A histidine on a short loop between helices is the landmark of this site on a barstar (barnase inhibitor) domain-containing protein. The binder is an antibody Fv. All structures and effects here come from comparing computed models, not from measurement.

Target: MASKQKLHLDGSEFSTLEGFYDHVSLRIIPGAEWGRNLDAFNDILRGGFGTPEEGFILCWDNHEISKRNLGYVETARQLRKRLERCHPSNTASVENYLAEALKNEGPTVFDWLVEIIQRHCPGGNEEADGIELILR

Starting design: VH: QVQLVQSGAEVKKPGSSVKVSCKASGGFFSVYGIHWVRQAPGQGLEYLGYIVALNGFTNYNEKFKGRVTITADKSTSTAYMELSSLRSEDTAVYYCARDKSFDDDSPFDYWGQGTMVTVSS VL: DVVMTQSPLSLPVTLGQPASISCRSSQSLLSPAGINYLYWFQQRPGQSPRRLIYKASNRDSGVPDRFSGSGSGTDFTLKISRVEAEDVGVYYCMQIYTKTITFGQGTKLEIK

The predicted pose of the binder on its target:
Amino acid sequence: MASKQKLHLDGSEFSTLEGFYDHVSLRIIPGAEWGRNLDAFNDILRGGFGTPEEGFILCWDNHEISKRNLGYVETARQLRKRLERCHPSNTASVENYLAEALKNEGPTVFDWLVEIIQRHCPGGNEEADGIELILR
Amino acid sequence: QVQLVQSGAEVKKPGSSVKVSCKASGGFFSVYGIHWVRQAPGQGLEYLGYIVALNGFTNYNEKFKGRVTITADKSTSTAYMELSSLRSEDTAVYYCARDKSFDDDSPFDYWGQGTMVTVSS
Amino acid sequence: DVVMTQSPLSLPVTLGQPASISCRSSQSLLSPAGINYLYWFQQRPGQSPRRLIYKASNRDSGVPDRFSGSGSGTDFTLKISRVEAEDVGVYYCMQIYTKTITFGQGTKLEIK
Repeated sequence: MASKQKLHLDGSEFSTLEGFYDHVSLRIIPGAEWGRNLDAFNDILRGGFGTPEEGFILCWDNHEISKRNLGYVETARQLRKRLERCHPSNTASVENYLAEALKNEGPTVFDWLVEIIQRHCPGGNEEADGIELILR
Repeated sequence: QVQLVQSGAEVKKPGSSVKVSCKASGGFFSVYGIHWVRQAPGQGLEYLGYIVALNGFTNYNEKFKGRVTITADKSTSTAYMELSSLRSEDTAVYYCARDKSFDDDSPFDYWGQGTMVTVSS
Repeated sequence: DVVMTQSPLSLPVTLGQPASISCRSSQSLLSPAGINYLYWFQQRPGQSPRRLIYKASNRDSGVPDRFSGSGSGTDFTLKISRVEAEDVGVYYCMQIYTKTITFGQGTKLEIK
């Protein structure tokens, strides 16, 4: 039985995607610089930012709070930010997603983050990175 | 780093269909736009359309509407382009390319290696 | 659809000499925010295209500084200050300002 280090996120300590990135900086990769975006978060899970190279157990404490706080309201906020900056040929795609989020439909920011983590867990496309996810 | 790997070359008869795959590794596939572009021998680049895997949103070049279908499978991080009712004029190398749409407005930053599709009788 | 017109279509250049490629669009690619949605690609023989320049004038990481992009609105230029042997290939401009993405015809750069 491999003994992996446990690293903790606390869903009560952030309420936005930007807050999640701050929390990752504090709790997962203290002292490391990173890009503070979804691709960069994916890269952290591959290791090399001061985390164990064989992977770790990610415990997401108070995840039900995160599920609410990173729900459709936050998802709509993120999509509105994206709409201001996306290239014009992509506007229709972002507007369509925003319309879904405003009707409480489609994936949320919480769903994006869980999907990223699960790619590095057993059954995911990058399972060799050795991540385990515990939602509590 | 992001890598796009496409399926192998295909030889097809007129009137048939072809389905080309594009598997992404690295990055967060679900928020990508995956574009499809083709290049006939000795010719320039021609845009076919794209998909965003997260919600299945597609946009097609009107020239190909009705013949092209673009799909994605998030569980395998793979996009597909299917072209039906093939003609000799559809002989081309078919490329996929990434649009890193939500976090970083970075269209066409990575390209697949290309898939040669030959349509001959 | 926005028509992208490149000039010249064939560009023989002596090694070490400058090269200049023009791209003209049938409508302005300049957004109200002041962003030109014009991109340049290089395709070496037998290879996939590679992005060189994004948003008219910004060089991608790993692209040599001998490449530069300029222009605004409808008229854009790609310049190579000193052509090297590895620069042989076809260069394309592309616009993403409209719903349907379109490319220029390509400019074939050759060493003479």

Numbering is sequential along each chain. H: and L: mark the binder's heavy and light chains, and target residues have no prefix.

In the starting design, which is the first lead, CDR-H3 and the light chain surround that histidine, H87. Elsewhere, H:R98 and H:K100 form salt bridges with D39, and CDR-H1 lies against E115 and I116.

## Trial 1: H:F28H

H:F28H is predicted to weaken binding greatly. The phenylalanine rests against E115 and I116 while its backbone hydrogen-bonds to D39. The variant cannot be placed reliably, but the smaller, more polar histidine probably suits the surface around I116 less well.

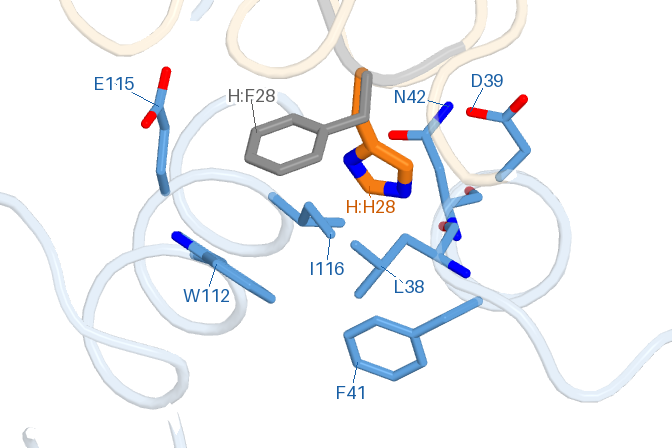
H:F28H overlaid on the earlier pose, with the old side chain gray, the new one orange, and target residues including D39, E115 and I116 blue. The close-ups each come from a single predicted structure, whose polar contacts are dashed; the text counts only contacts that most of the models share.

## Trial 2: H:F28L + H:D104T

This pair is expected to reduce affinity. Leucine keeps H:28 hydrophobic but gives up the ring, and threonine removes a charge that only grazes R82. The new binding geometry is uncertain, and either mutation could be responsible.

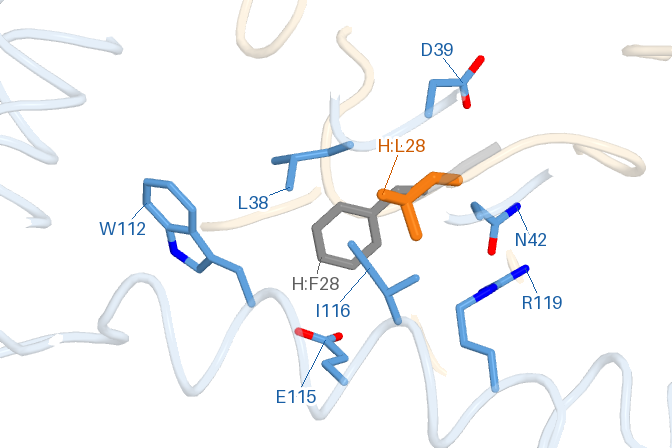
H:F28L among L38, W112, E115 and I116.

## Trial 3: H:F29E + L:Y37I

The double mutant is a much poorer predicted binder. H:F29 hardly reaches R119, whereas L:Y37 lies against H87 and P88. Losing that aromatic wall or disturbing CDR-H1 could account for the result, though no dependable pose emerges to distinguish them.

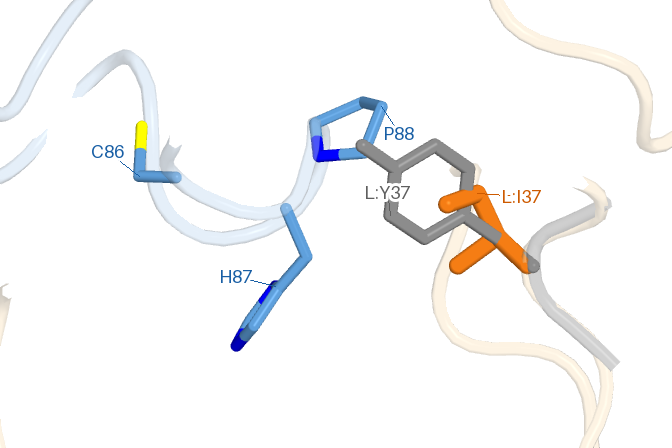
L:Y37I overlaid on the earlier pose, beside C86, H87 and P88.

## Trial 4: H:F102Y

H:F102Y is computed to be unfavorable. This CDR-H3 ring nestles among L79, R82 and Y97 of the target. Tyrosine adds only a hydroxyl, which may be hard to accommodate there, although the variant's own contacts remain unresolved.

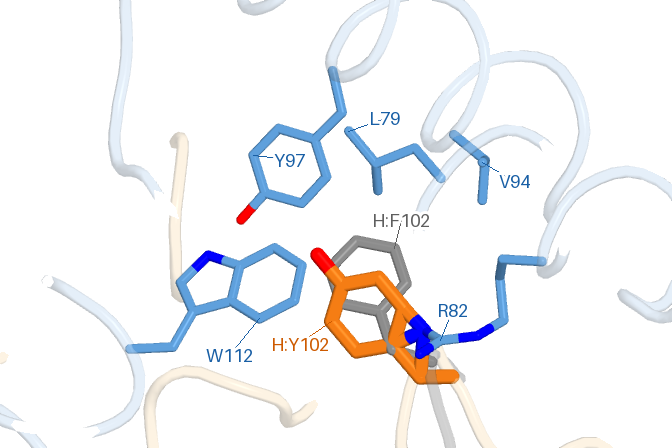
H:F102Y with the target's L79, R82, Y97 and W112.

## Trial 5: L:K99A

With L:K99A, the modelled interface improves. Lysine and alanine alike only brush S89 from CDR-L3, so the contacts do not explain the gain. This variant becomes the current lead.

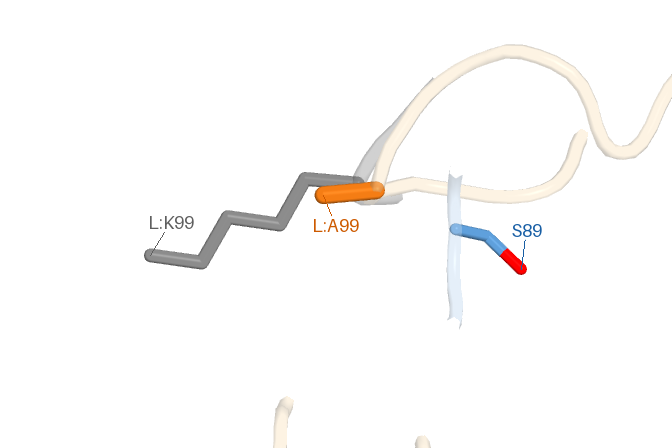
L:K99A next to S89.

## Trial 6: H:V31K

H:V31K is expected to reduce affinity sharply. The CDR-H1 valine makes marginal contact with L38. A long, charged side chain plausibly fits this hydrophobic neighbor badly, but the model settles on no clear arrangement.

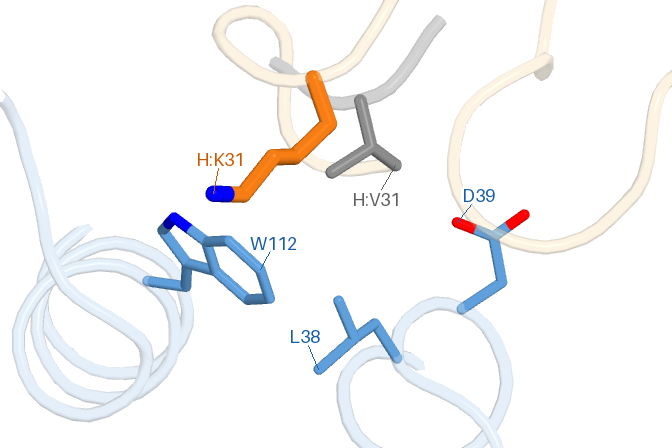
H:V31K near L38, D39 and W112.

## Trial 7: H:G26W + H:R98V

Together these mutations are computed to be strongly unfavorable. Valine cannot keep the salt bridge from H:R98 to D39, and tryptophan adds bulk where glycine just skirts R46. Either could be costly, and the variant's placement is too uncertain to say which.

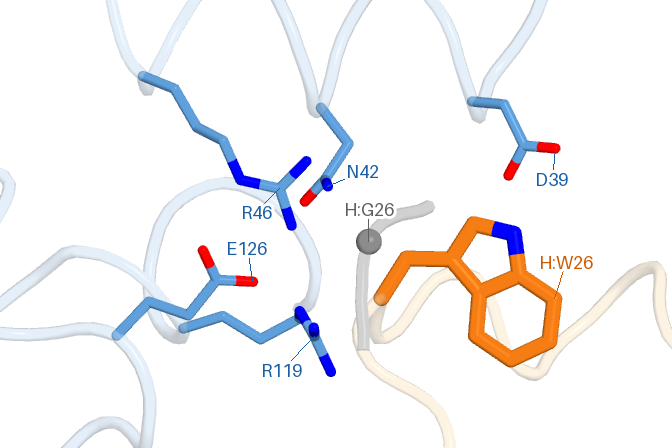
H:G26W overlaid on the earlier pose, near N42, R46 and R119.

## Trial 8: H:D99P

The modelled interface deteriorates with H:D99P. The aspartate lies against H87 and hydrogen-bonds to it, whereas proline makes no lasting target contact. Other contacts shift, including a new hydrogen bond from H:D105 to N90, but apparently do not compensate.

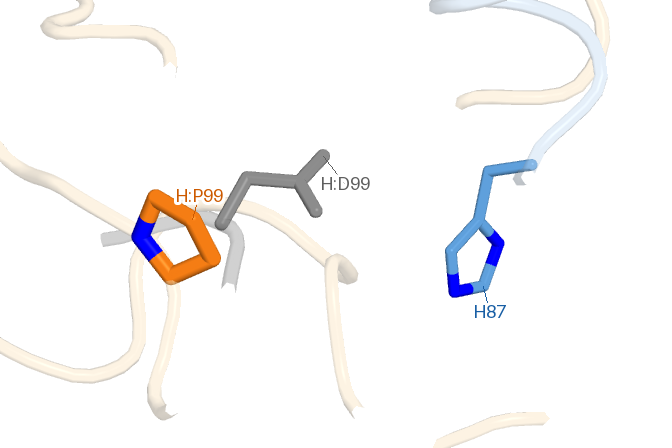
H:D99P beside H87.

## Trial 9: H:F102Y + L:I96F

This combination is predicted to weaken binding severely. The hydroxyl returns near L79 and R82, and a bulkier ring replaces the isoleucine touching H87. The drop exceeds that for H:F102Y alone, suggesting crowding at H87, though there is no reliable pose to confirm it.

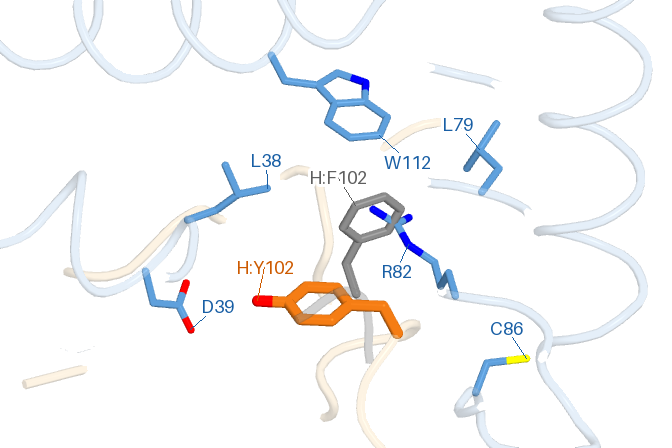
H:F102Y amid L38, L79, R82 and W112.

## Trial 10: H:S101L + L:Y97A

This variant is a better predicted binder. Leucine keeps the backbone hydrogen bond to R82 and adds contact with N90, while alanine gives up most of the tyrosine's contact with P88. H:Y50 also settles against S93, and L:I101 against S89. The added packing may outweigh the loss, but neither mutation is isolated. Both join the current lead.

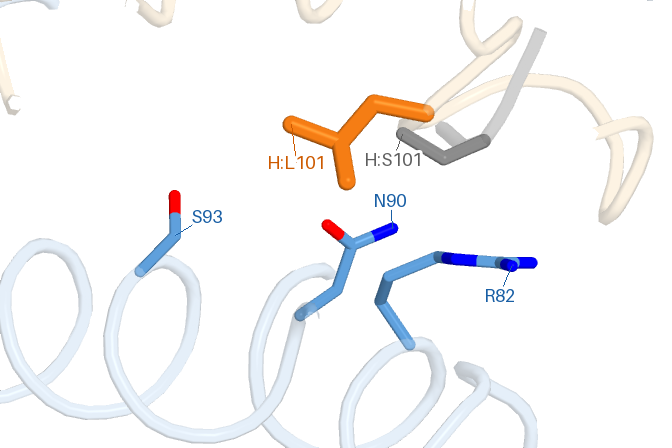
H:S101L with R82, N90 and S93.

## Trial 11: H:G27K

H:G27K is computed to be highly unfavorable. Lysine gains a salt bridge to D43 but brings its positive charge close to R46. Both H:F28 and H:Y32 lose hydrogen bonds to D39, suggesting that the new ion pair comes at the price of displacing CDR-H1.

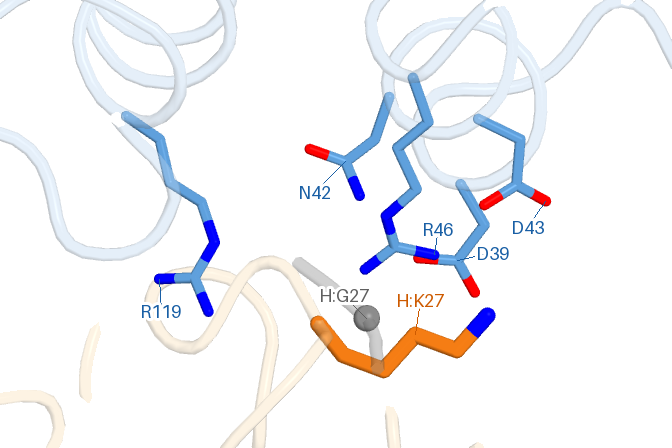
H:G27K near D39, D43, R46 and R119.

## Trial 12: H:K100N + H:D105H

These two mutations are expected to enhance affinity. Asparagine replaces a salt bridge to D39 with a hydrogen bond, and histidine loses the aspartate's contact with H87. Meanwhile H:D104 gains a salt bridge to R82 and contact with R85, and H:N55 hydrogen-bonds to N96. The benefit therefore seems indirect, and both mutations pass into the current lead.

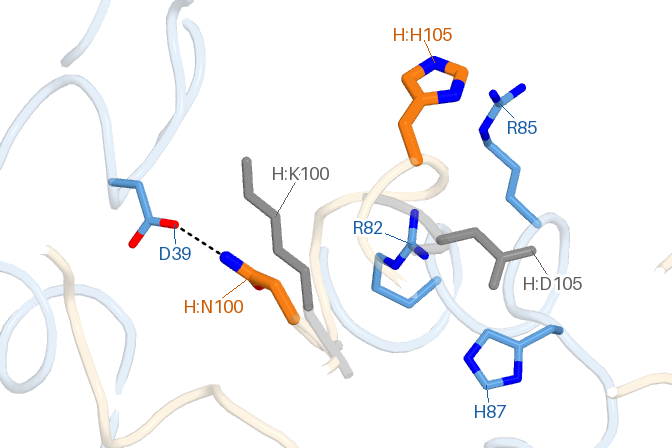
H:K100N + H:D105H with D39, R82, R85 and H87.

## Trial 13: H:F28T + L:I96L

The result is a poorer predicted binder. In the current lead, H:F28 spans L38, W112, E115 and I116. Threonine hydrogen-bonds to D39 and touches N42, but retains only I116 of that patch. Leucine preserves the contacts of L:I96 with H87 and S89, so the missing ring is the likelier, though unproven, cause.

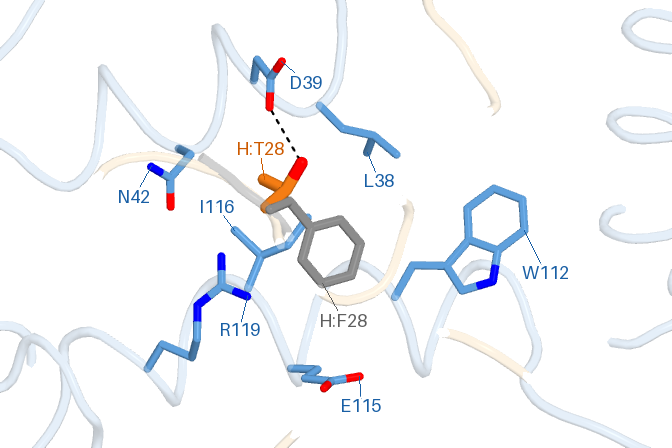
H:F28T among L38, D39, N42, W112 and I116.

## Trial 14: H:F28H + H:L54M

Here the modelled interface deteriorates markedly. Methionine keeps the leucine's contacts with the target's Y97, P107 and W112, while histidine loses L38 and E115. H:D103 also approaches the like-charged D39. Since H:F28H alone was very unfavorable, it probably drives the decline.

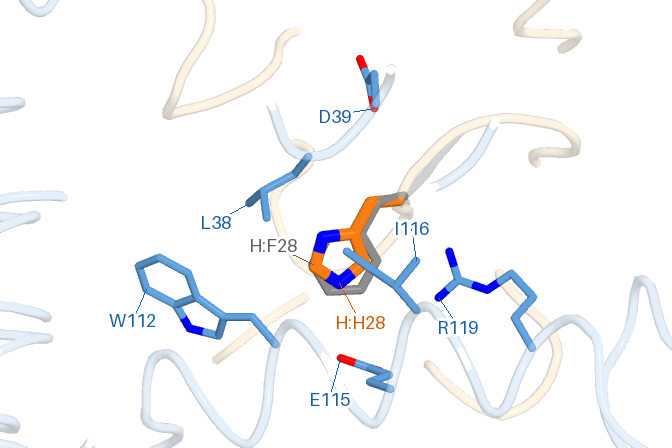
H:F28H facing L38, W112, E115 and I116.

## Trial 15: H:G27K + H:F28M

Changing these neighbors is predicted to weaken binding greatly. The glycine lies at the fringe of D39 and N42, and the phenylalanine covers the patch around I116. No trustworthy pose results, but the outcome agrees with earlier losses at both positions.

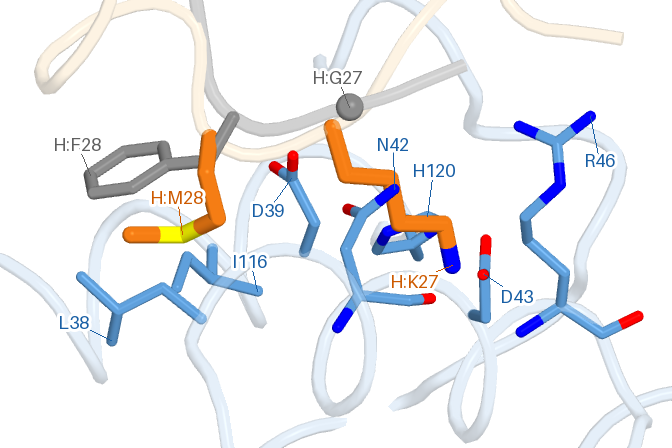
H:G27K + H:F28M overlaid on the earlier pose, near D39, D43, R46 and I116.

## What the target wants

The best design is that of trial 12, a far better predicted binder than the start, with a confidently modelled interface. It carries H:K100N + H:S101L + H:D105H + L:Y97A + L:K99A.

Final design: VH: QVQLVQSGAEVKKPGSSVKVSCKASGGFFSVYGIHWVRQAPGQGLEYLGYIVALNGFTNYNEKFKGRVTITADKSTSTAYMELSSLRSEDTAVYYCARDNLFDDHSPFDYWGQGTMVTVSS VL: DVVMTQSPLSLPVTLGQPASISCRSSQSLLSPAGINYLYWFQQRPGQSPRRLIYKASNRDSGVPDRFSGSGSGTDFTLKISRVEAEDVGVYYCMQIATATITFGQGTKLEIK

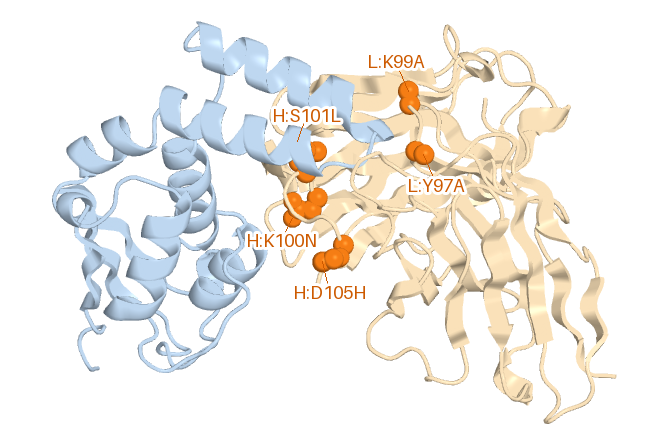
The final complex, with the target pale blue, the binder pale orange, and side chains that differ from the start as orange spheres.

The predictions favor phenylalanine at H:28, against L38, W112 and I116, and at H:102, against L79, R82 and W112. They favor polar partners for D39, supplied by H:R98, H:Y32 and H:N100, and an acidic H:D104 facing R82 and R85. Around H87, the preferred arrangement combines a hydrogen bond from H:D99 with packing by L:Y37 and L:I96. Alanine is favored at L:99, as is leucine at H:101 together with alanine at L:97.

They disfavor replacing either phenylalanine, even with a similar ring, putting lysine at H:27 or H:31, and putting proline at H:99. An added salt bridge offers no predicted advantage when the surrounding hydrogen bonds are lost with it.